# Side-chain swaps in a nanobody against a DUF861 domain-containing protein

Target, a DUF861 domain-containing protein from an Alphaproteobacteria bacterium: MKVIPFPTNPLADATWEEVEKERLVSGAPKRAWKSLYSSKSDEFHTGIYECTPGSWHVTYNEDEFCTLIEGRLKMTSEQGDTQEFQAPASFVIPSGYKGTWEALTKLRKFFVIYEKTKS

Starting nanobody, numbered sequentially along the chain: QVQLVESGGGLVQAGGSLRLSCAASGATFSLYKFTWFRQAPGKEREFVAAVNYADGSTTYLPSVKGRFTISRDNAKNTVYLQMSSLKPEDTAVYYCGGRSFNGDGRGSKKDYWGQGTQVTVSS

Predicted starting complex, target first:
């Protein structure tokens, strides 16, 4: 069994997708990502993600650890709490979070997602 | 939006082989984990096999391991299920599903399903 390294430039050949219209708040943001590892149980997922400026609605049913390596992010919860993150920054988006993801600049992050499946 | 179309089902004798195909369109195929499920009449949908996005690793229902092989061809945007040593209990409608994980909130977790393809294994 080997340790799985993340590539230096894992999104070089990625296709960028528009955010779904029903989630869009403002701008014309696009995103690209690559899942770099998923556990056999399908409960642990890691990868890299980029998006362009804009904002959209998010709902998290999973815990997500983020390492923001480029850019500036503003998150506003449905309760109105606003938090800003400037790279380099690390934070957790806990399961149950609902709100708005606003990319103030192009963003690049590593993510780790934990989502318990019913077994 | 991702669209999945299964094909390759049919009637086959016990011990025979079939190859199912799942053609994907409407999104970047390499970003998705793909799964085959099956549903026999009067039973709940059952996981059969999955192929992970990043490392191509595979997972199988124990009763099909060694007989079925899942694979993906990113150049053709197609997922395959090679079935061999087929048994009557493998008779079911087989569905292809796709799922993407990107840390983009709830919208990235929608599962996509095809219409299904019938496999019938006669004794």
């Amino acid at each position: 069994m080997k340790v799985i390294p993340f590539p230096t430039n894992p999104l070089a050949d990625a296709t960028w997708e528009e955010v779904e219209k029903e989630r869009l708040v403002s701008g014309a943001p696009k995103r690209a990502w690559k899942s770099l590892y998923s556990s056999k149980s399908d409960e642990f997922h890691t990868g890299i993600y980029e998006c362009t400026p804009g904002s959209w609605h998010v709902t998290y049913n999973e815990d997500e650890f983020c390492t923001l390596i480029e850019g500036r992010l503003k998150m506003t919860s449905e309760q109105g709490d606003t938090q800003e993150f400037q790279a380099p920054a690390s934070f957790v988006i806990p399961s149950g979070y609902k709100g708005t993801w606003e990319a103030l600049t192009k963003l690049r992050k590593f993510f780790v997602i934990y989502e318990k499946t019913k077994s | 939006q991702v669209q999945l179309v299964e094909s390759g089902g049919g009637l086959v004798q016990a011990g025979g082989s079939l190859r199912l195909s799942c053609a994907a369109s409407g999104a970047t195929f390499s970003l998705y984990k793909f799964t085959w499920f099956r549903q026999a009449p009067g039973k709940e949908r059952e996981f059969v096999a999955a192929v992970n996005y990043a490392d191509g690793s595979t997972t199988y229902l124990p009763s099909v391991k060694g007989r079925f092989t899942i694979s993906r061809d990113n150049a053709k945007n197609t997922v395959y299920l090679q079935m061999s040593s087929l048994k009557p209990e493998d008779t079911a409608v087989y569905y292809c599903g796709g799922r993407s994980f990107n840390g983009d909130g709830r919208g990235s977790k929608k599962d996509y399903w095809g219409q299904g393809t019938q496999v019938t294994v006669s004794s």

All structures and effects described here come from computational predictions evaluated at the interface, not from measurements.

1. Q: Nanobody Y32 in CDR1 only grazes target E17, while D104 in CDR3 forms salt bridges with target R23 and R31 and hydrogen bonds to R23 and Y49. What follows from Y32R with D104K?

A: The mutant underperforms in silico, and the starting design remains the parent sequence. No reliable binding pose emerges. Placing a positive lysine beside two target arginines is a plausible cause, but the paired swaps cannot be judged separately.

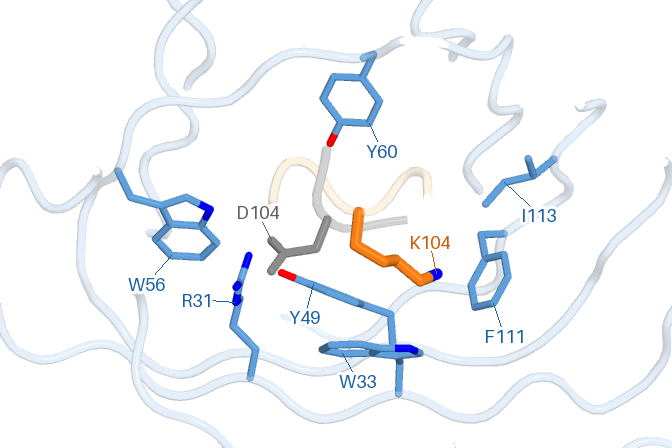
D104K near target R31, W33 and Y49, with the old side chain gray, the new one orange and target residues blue. These views use one predicted model apiece and draw its polar contacts as dashes; the text follows the consensus of the predictions, so the two can differ.

2. Q: G105 in CDR3 lies in faint contact with target R23, V58, T59 and Y60. How does G105R fare?

A: Predicted binding is weaker, so the swap is dropped. Again the model cannot place the nanobody with confidence. Glycine permits tight turns and close backbone approaches, which a long side chain may obstruct, and target R23 could also repel the added charge.

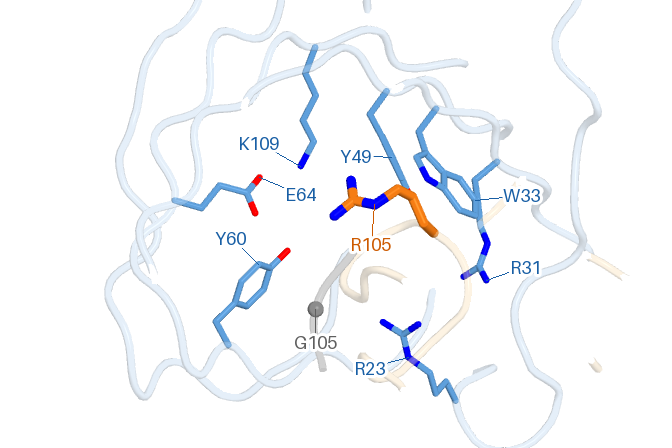
G105R overlaid on the parent's pose, with target R23, R31 and Y60 among the residues shown.

3. Q: F29 in CDR1 makes no consistent contact with the target. What does F29N do?

A: It comes out far ahead in the prediction and becomes the parent sequence. N29 rests against target A14 and hydrogen bonds to the backbone of T15 and W33. The pose shifts, bringing nanobody Q1 to target E17, and nanobody G26 and A27 to target T15, while nanobody L31 and N102 leave target W33. A small amide suits exposed backbone groups that a phenyl ring cannot hydrogen bond to, and it probably anchors CDR1 in the new position.

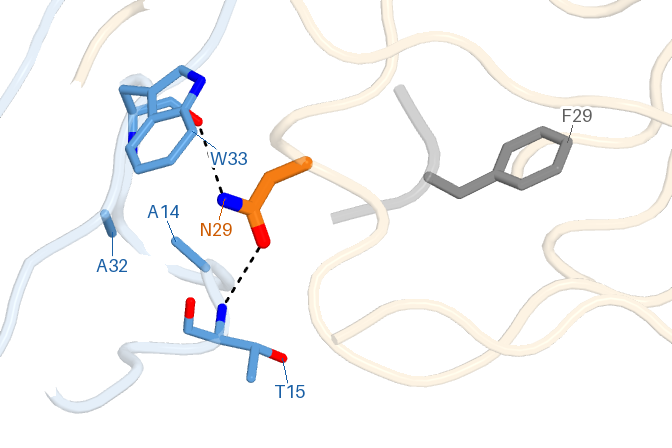
F29N near target A14, T15 and W33, with the earlier binder overlaid on the mutant's pose.

4. Q: In the current pose, nanobody Y32 packs against target S38, D42 and H45 and hydrogen bonds to D42. What is the effect of Y32D?

A: The mutant is inferior by the score and is set aside. D32 touches target S35 and hydrogen bonds to S38, but no longer engages D42 or H45. CDR3 picks up some contacts as CDR1 and CDR2 lose others. Aspartate probably cannot replace the ring's broad surface, nor donate a hydrogen bond to target D42 as the tyrosine hydroxyl can.

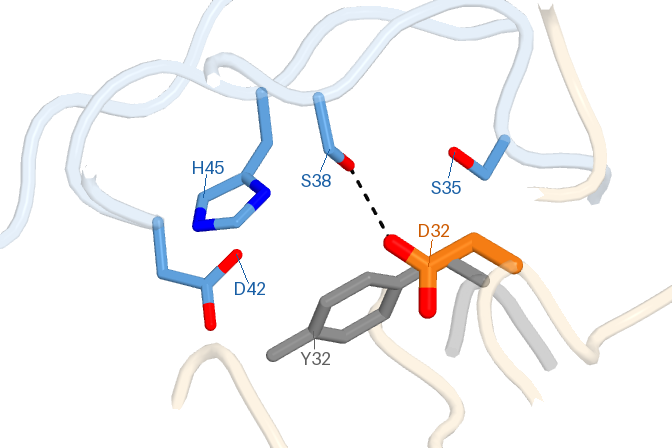
Y32D among target S35, S38, D42 and H45.

5. Q: Nanobody G105 now shares a backbone hydrogen bond with target T59. Nanobody K109, also in CDR3, packs against target D42, bonds to its backbone and forms a salt bridge with E115. How do G105M and K109S perform together?

A: The pair is computed to be unfavorable, and the parent sequence stays. M105 leans on target R23 but lacks the bond to T59. S109 hydrogen bonds to target E115, giving up both the salt bridge and the hold on D42. Either loss could matter: methionine may disturb the loop's backbone, and serine lacks lysine's reach and charge.

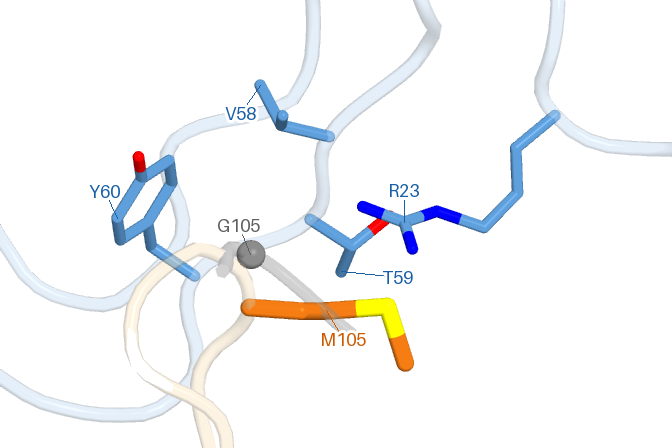
G105M beside target R23, V58, T59 and Y60.

6. Q: A54 in CDR2 sits against target Y37. Does A54N change the prediction?

A: The mutant is about level with the parent sequence and is not kept. N54 touches target L36 as well as Y37, while nanobody N52 loses its hydrogen bond to the backbone of target S38. The gain and the loss may simply cancel.

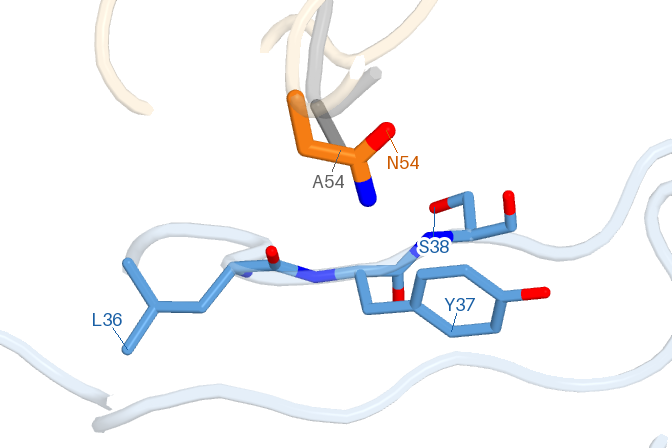
A54N next to target L36, Y37 and S38.

7. Q: G107 in CDR3 makes a backbone hydrogen bond with target T59. What happens with G107L?

A: Predicted binding is essentially unchanged, and glycine stays. L107 finds no lasting partner. Nanobody K109 gains a salt bridge to target D42, while nanobody R106 loses one to target E20 but also escapes the like charge of R31. The loop seems able to trade contacts here at little net cost.

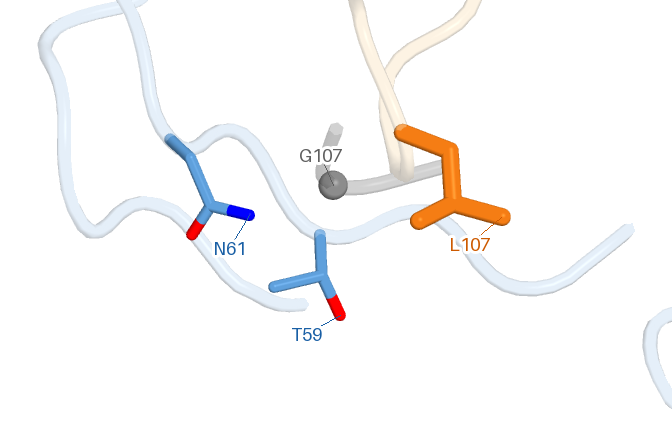
G107L with target T59 and N61.

8. Q: Nanobody Y32 contacts target S38, D42 and H45. Nanobody D104 pairs with target R23 and R31 and packs against R31, W33 and Y49. What comes of Y32I with D104G?

A: The mutant falls far behind in the prediction and is discarded. It has no dependable pose. Isoleucine cannot make tyrosine's hydrogen bond, and glycine offers the target arginines no charge. Weakening two separate patches at once probably explains the size of the drop, though each swap's share is unknown.

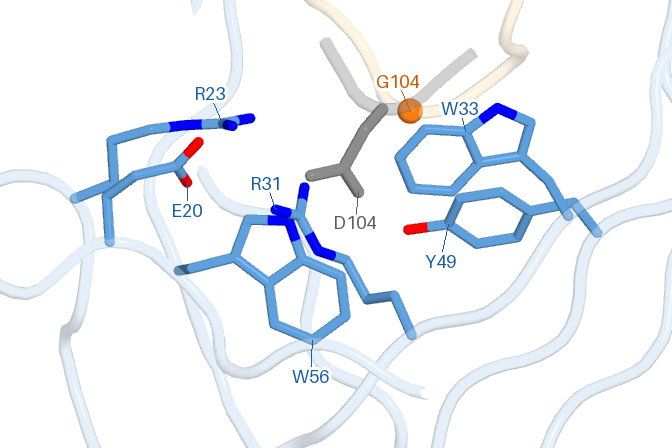
D104G near target E20, R23, R31, W33 and Y49.

9. Q: The backbone of G26 in CDR1 hydrogen bonds to target T15, and nanobody K109 holds target D42 and E115. How does G26D with K109Y compare?

A: This mutant underperforms in silico, leaving the parent sequence in place. D26 only brushes target T15, and nanobody Q1 loses its bond to target E17. Y109 keeps the contacts with target D42 and adds a hydrogen bond to H45, but cannot form the salt bridge to E115. A loosened CDR1, the missing charge or both could be responsible.

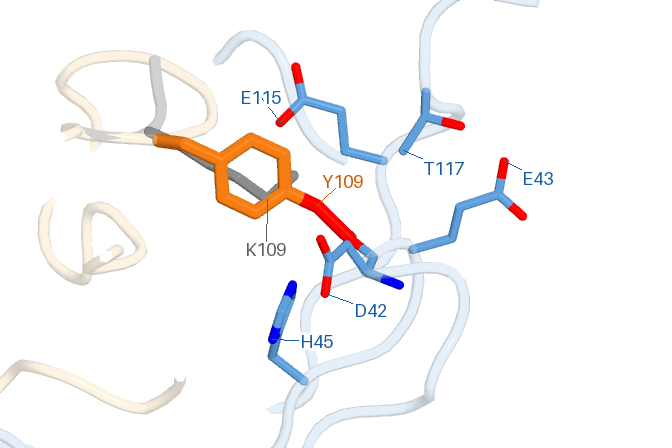
K109Y near target D42, H45 and E115.

10. Q: F101 in CDR3 packs against target W33, S35, H45, F111 and I113. What does F101L bring?

A: Predicted binding is stronger, and the mutant takes over as the parent sequence. L101 still packs against target H45 and F111, and its backbone now hydrogen bonds to W33. Nanobody Y32 gains contact with target S35, and nanobody K109 with target H45, although nanobody D104 leaves target W33. The smaller hydrophobic side chain may let the loop and its neighbors settle more closely.

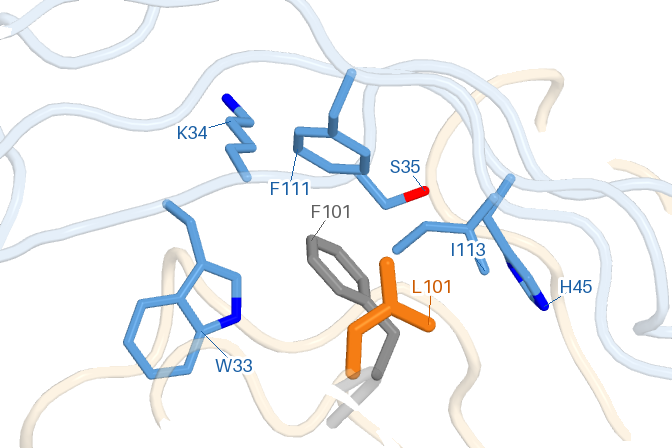
F101L among target W33, S35, H45, F111 and I113.

11. Q: Nanobody N29 touches target A14 and bonds to the backbone of T15 and W33. With L101 in place, what does N29F do?

A: It is far inferior by the score, so asparagine is retained. F29 has no stable contact, the pose moves, and nanobody Q1, G26 and A27 lose their hold on target E17 and T15. A few regained CDR3 contacts do not compensate. This mirrors mutant 3 and supports the idea that the amide anchors CDR1.

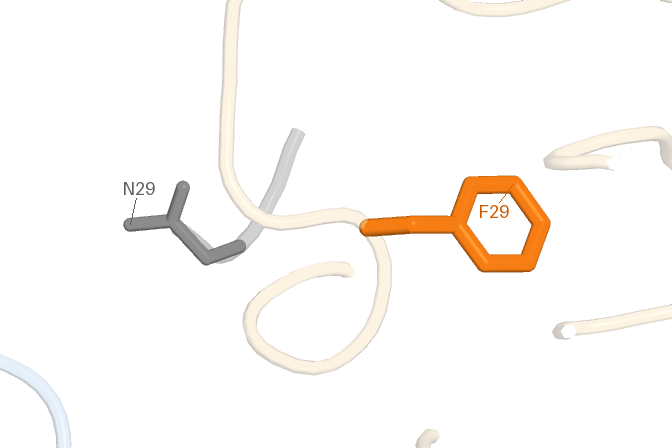
N29F with the earlier binder overlaid on the mutant's pose, where no target residue is near enough to be drawn.

12. Q: Nanobody G107 now only skims target N61 and E62. How does G107S fare?

A: The prediction hardly moves, and the swap is not carried forward. S107 just grazes target N61. Nanobody S108 gains contact with target E115, while small contacts with target R23 and H45 disappear. As with leucine, the side chain finds little to do, suggesting a tolerant position.

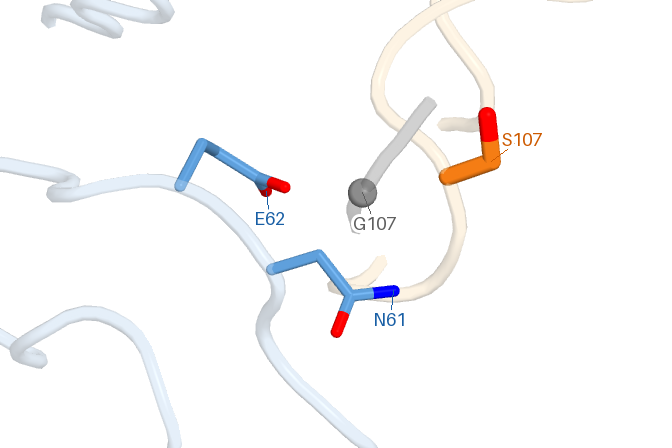
G107S beside target N61 and E62.

13. Q: Nanobody Y32 packs against target S35, S38, D42 and H45 and hydrogen bonds to D42, while G103 in CDR3 scarcely reaches target W33 and Y49. What results from Y32I with G103S?

A: The pair comes out behind in the prediction, and neither swap is kept. S103 gains packing against target W33 and F111, but I32 makes only glancing contact with tyrosine's former partners. Losing the ring and hydroxyl is the likelier cause, consistent with mutant 4, although this pairing does not isolate it.

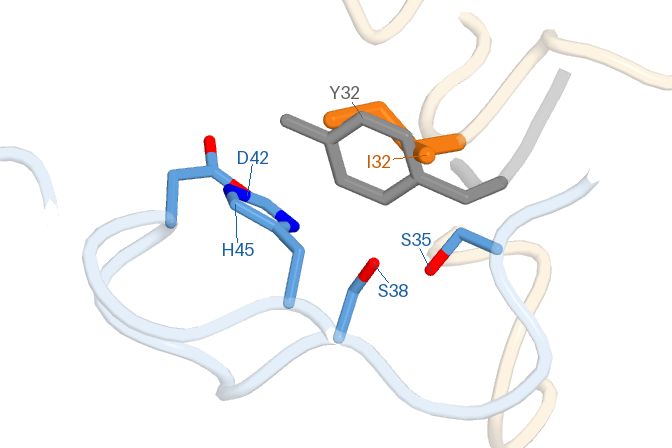
Y32I among target S35, S38, D42 and H45.

14. Q: Nanobody Y32 has the same contacts, including its hydrogen bond to target D42. What about Y32E alone?

A: Predicted binding is much weaker, and tyrosine stays. E32 hydrogen bonds to target S38 but brings its negative charge close to D42, and nanobody N52 loses its bond to the backbone of target S38. Like aspartate, glutamate sacrifices the ring's packing. Its extra length probably adds repulsion by carrying the charge nearer to target D42.

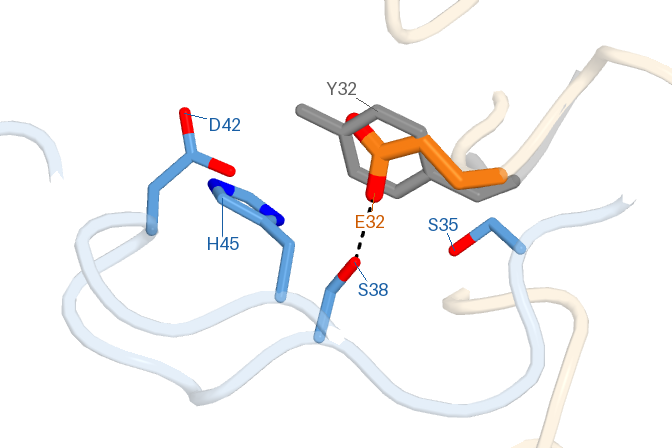
Y32E among target S35, S38, D42 and H45.

15. Q: S30 in CDR1 rests on target W33, and nanobody G103 lightly touches target W33 and Y49. How does S30T with G103F perform?

A: The mutant outperforms the parent sequence in silico and replaces it. T30 keeps the contact with target W33, while F103 packs against W33, Y49, F111 and I113. The backbones of nanobody G105 and S108 gain hydrogen bonds to target N61 and E115, respectively, and nanobody D104 loses one to target R23. Filling a largely aromatic pocket with a ring is the likely benefit, but a contribution from threonine cannot be excluded.

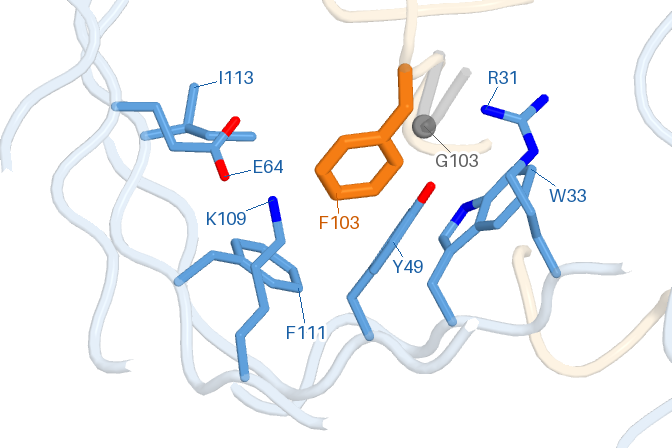
G103F among target W33, Y49, F111 and I113.

16. Q: S57 in CDR2 makes only slight contact with target K40. What does S57H do?

A: It roughly ties by the score, so the parent sequence is unchanged. H57 packs against target K40, while nanobody S108 loses its backbone bond to target E115. Contact with a flexible lysine on a target loop probably adds little.

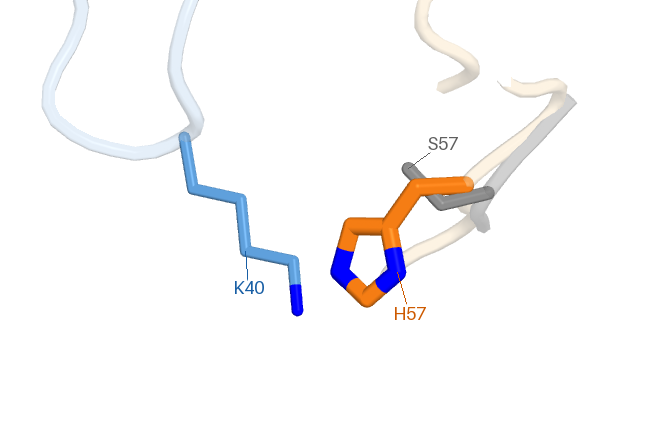
S57H next to target K40.

The best design overall is mutant 15, which carries F29N, S30T, F101L and G103F. It is far superior to the start by the score, and its interface is predicted with confidence.

Final nanobody: QVQLVESGGGLVQAGGSLRLSCAASGATNTLYKFTWFRQAPGKEREFVAAVNYADGSTTYLPSVKGRFTISRDNAKNTVYLQMSSLKPEDTAVYYCGGRSLNFDGRGSKKDYWGQGTQVTVSS

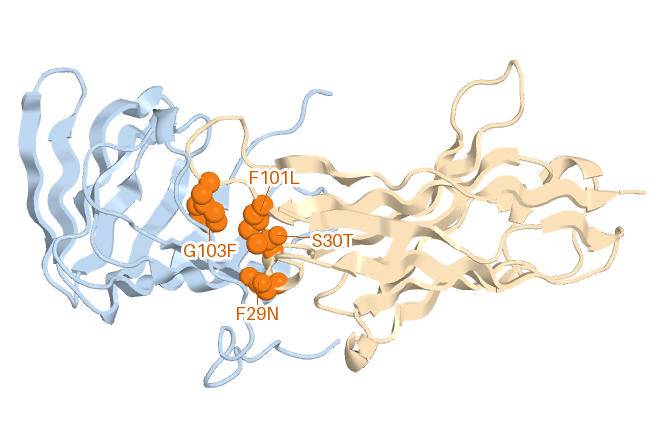
The final complex, with the target pale blue, the nanobody pale orange and the side chains that differ from the start as orange spheres.

The predictions favor a CDR1 anchored by asparagine at nanobody position 29, bonding to the backbone of target T15 and W33. They also favor tyrosine at nanobody position 32, whose ring covers target S35, S38 and H45 and whose hydroxyl can bond to D42. In CDR3, they prefer leucine to phenylalanine at 101, against target H45 and F111. Phenylalanine at 103 appears to suit the pocket of target W33, Y49, F111 and I113, though it was tested only alongside T30.

Around this core, the favored design sets nanobody R99 and K109 against acidic target D42 and E115, keeps nanobody D104 beside target R23, and retains glycine at 26 and 105. The evidence for 26, 104 and 109 comes only from paired swaps, and 99 was never varied. The swaps tried at nanobody positions 54, 57 and 107 make little difference. The predictions argue most clearly against phenylalanine at 29, an acidic side chain at 32 and arginine at 105.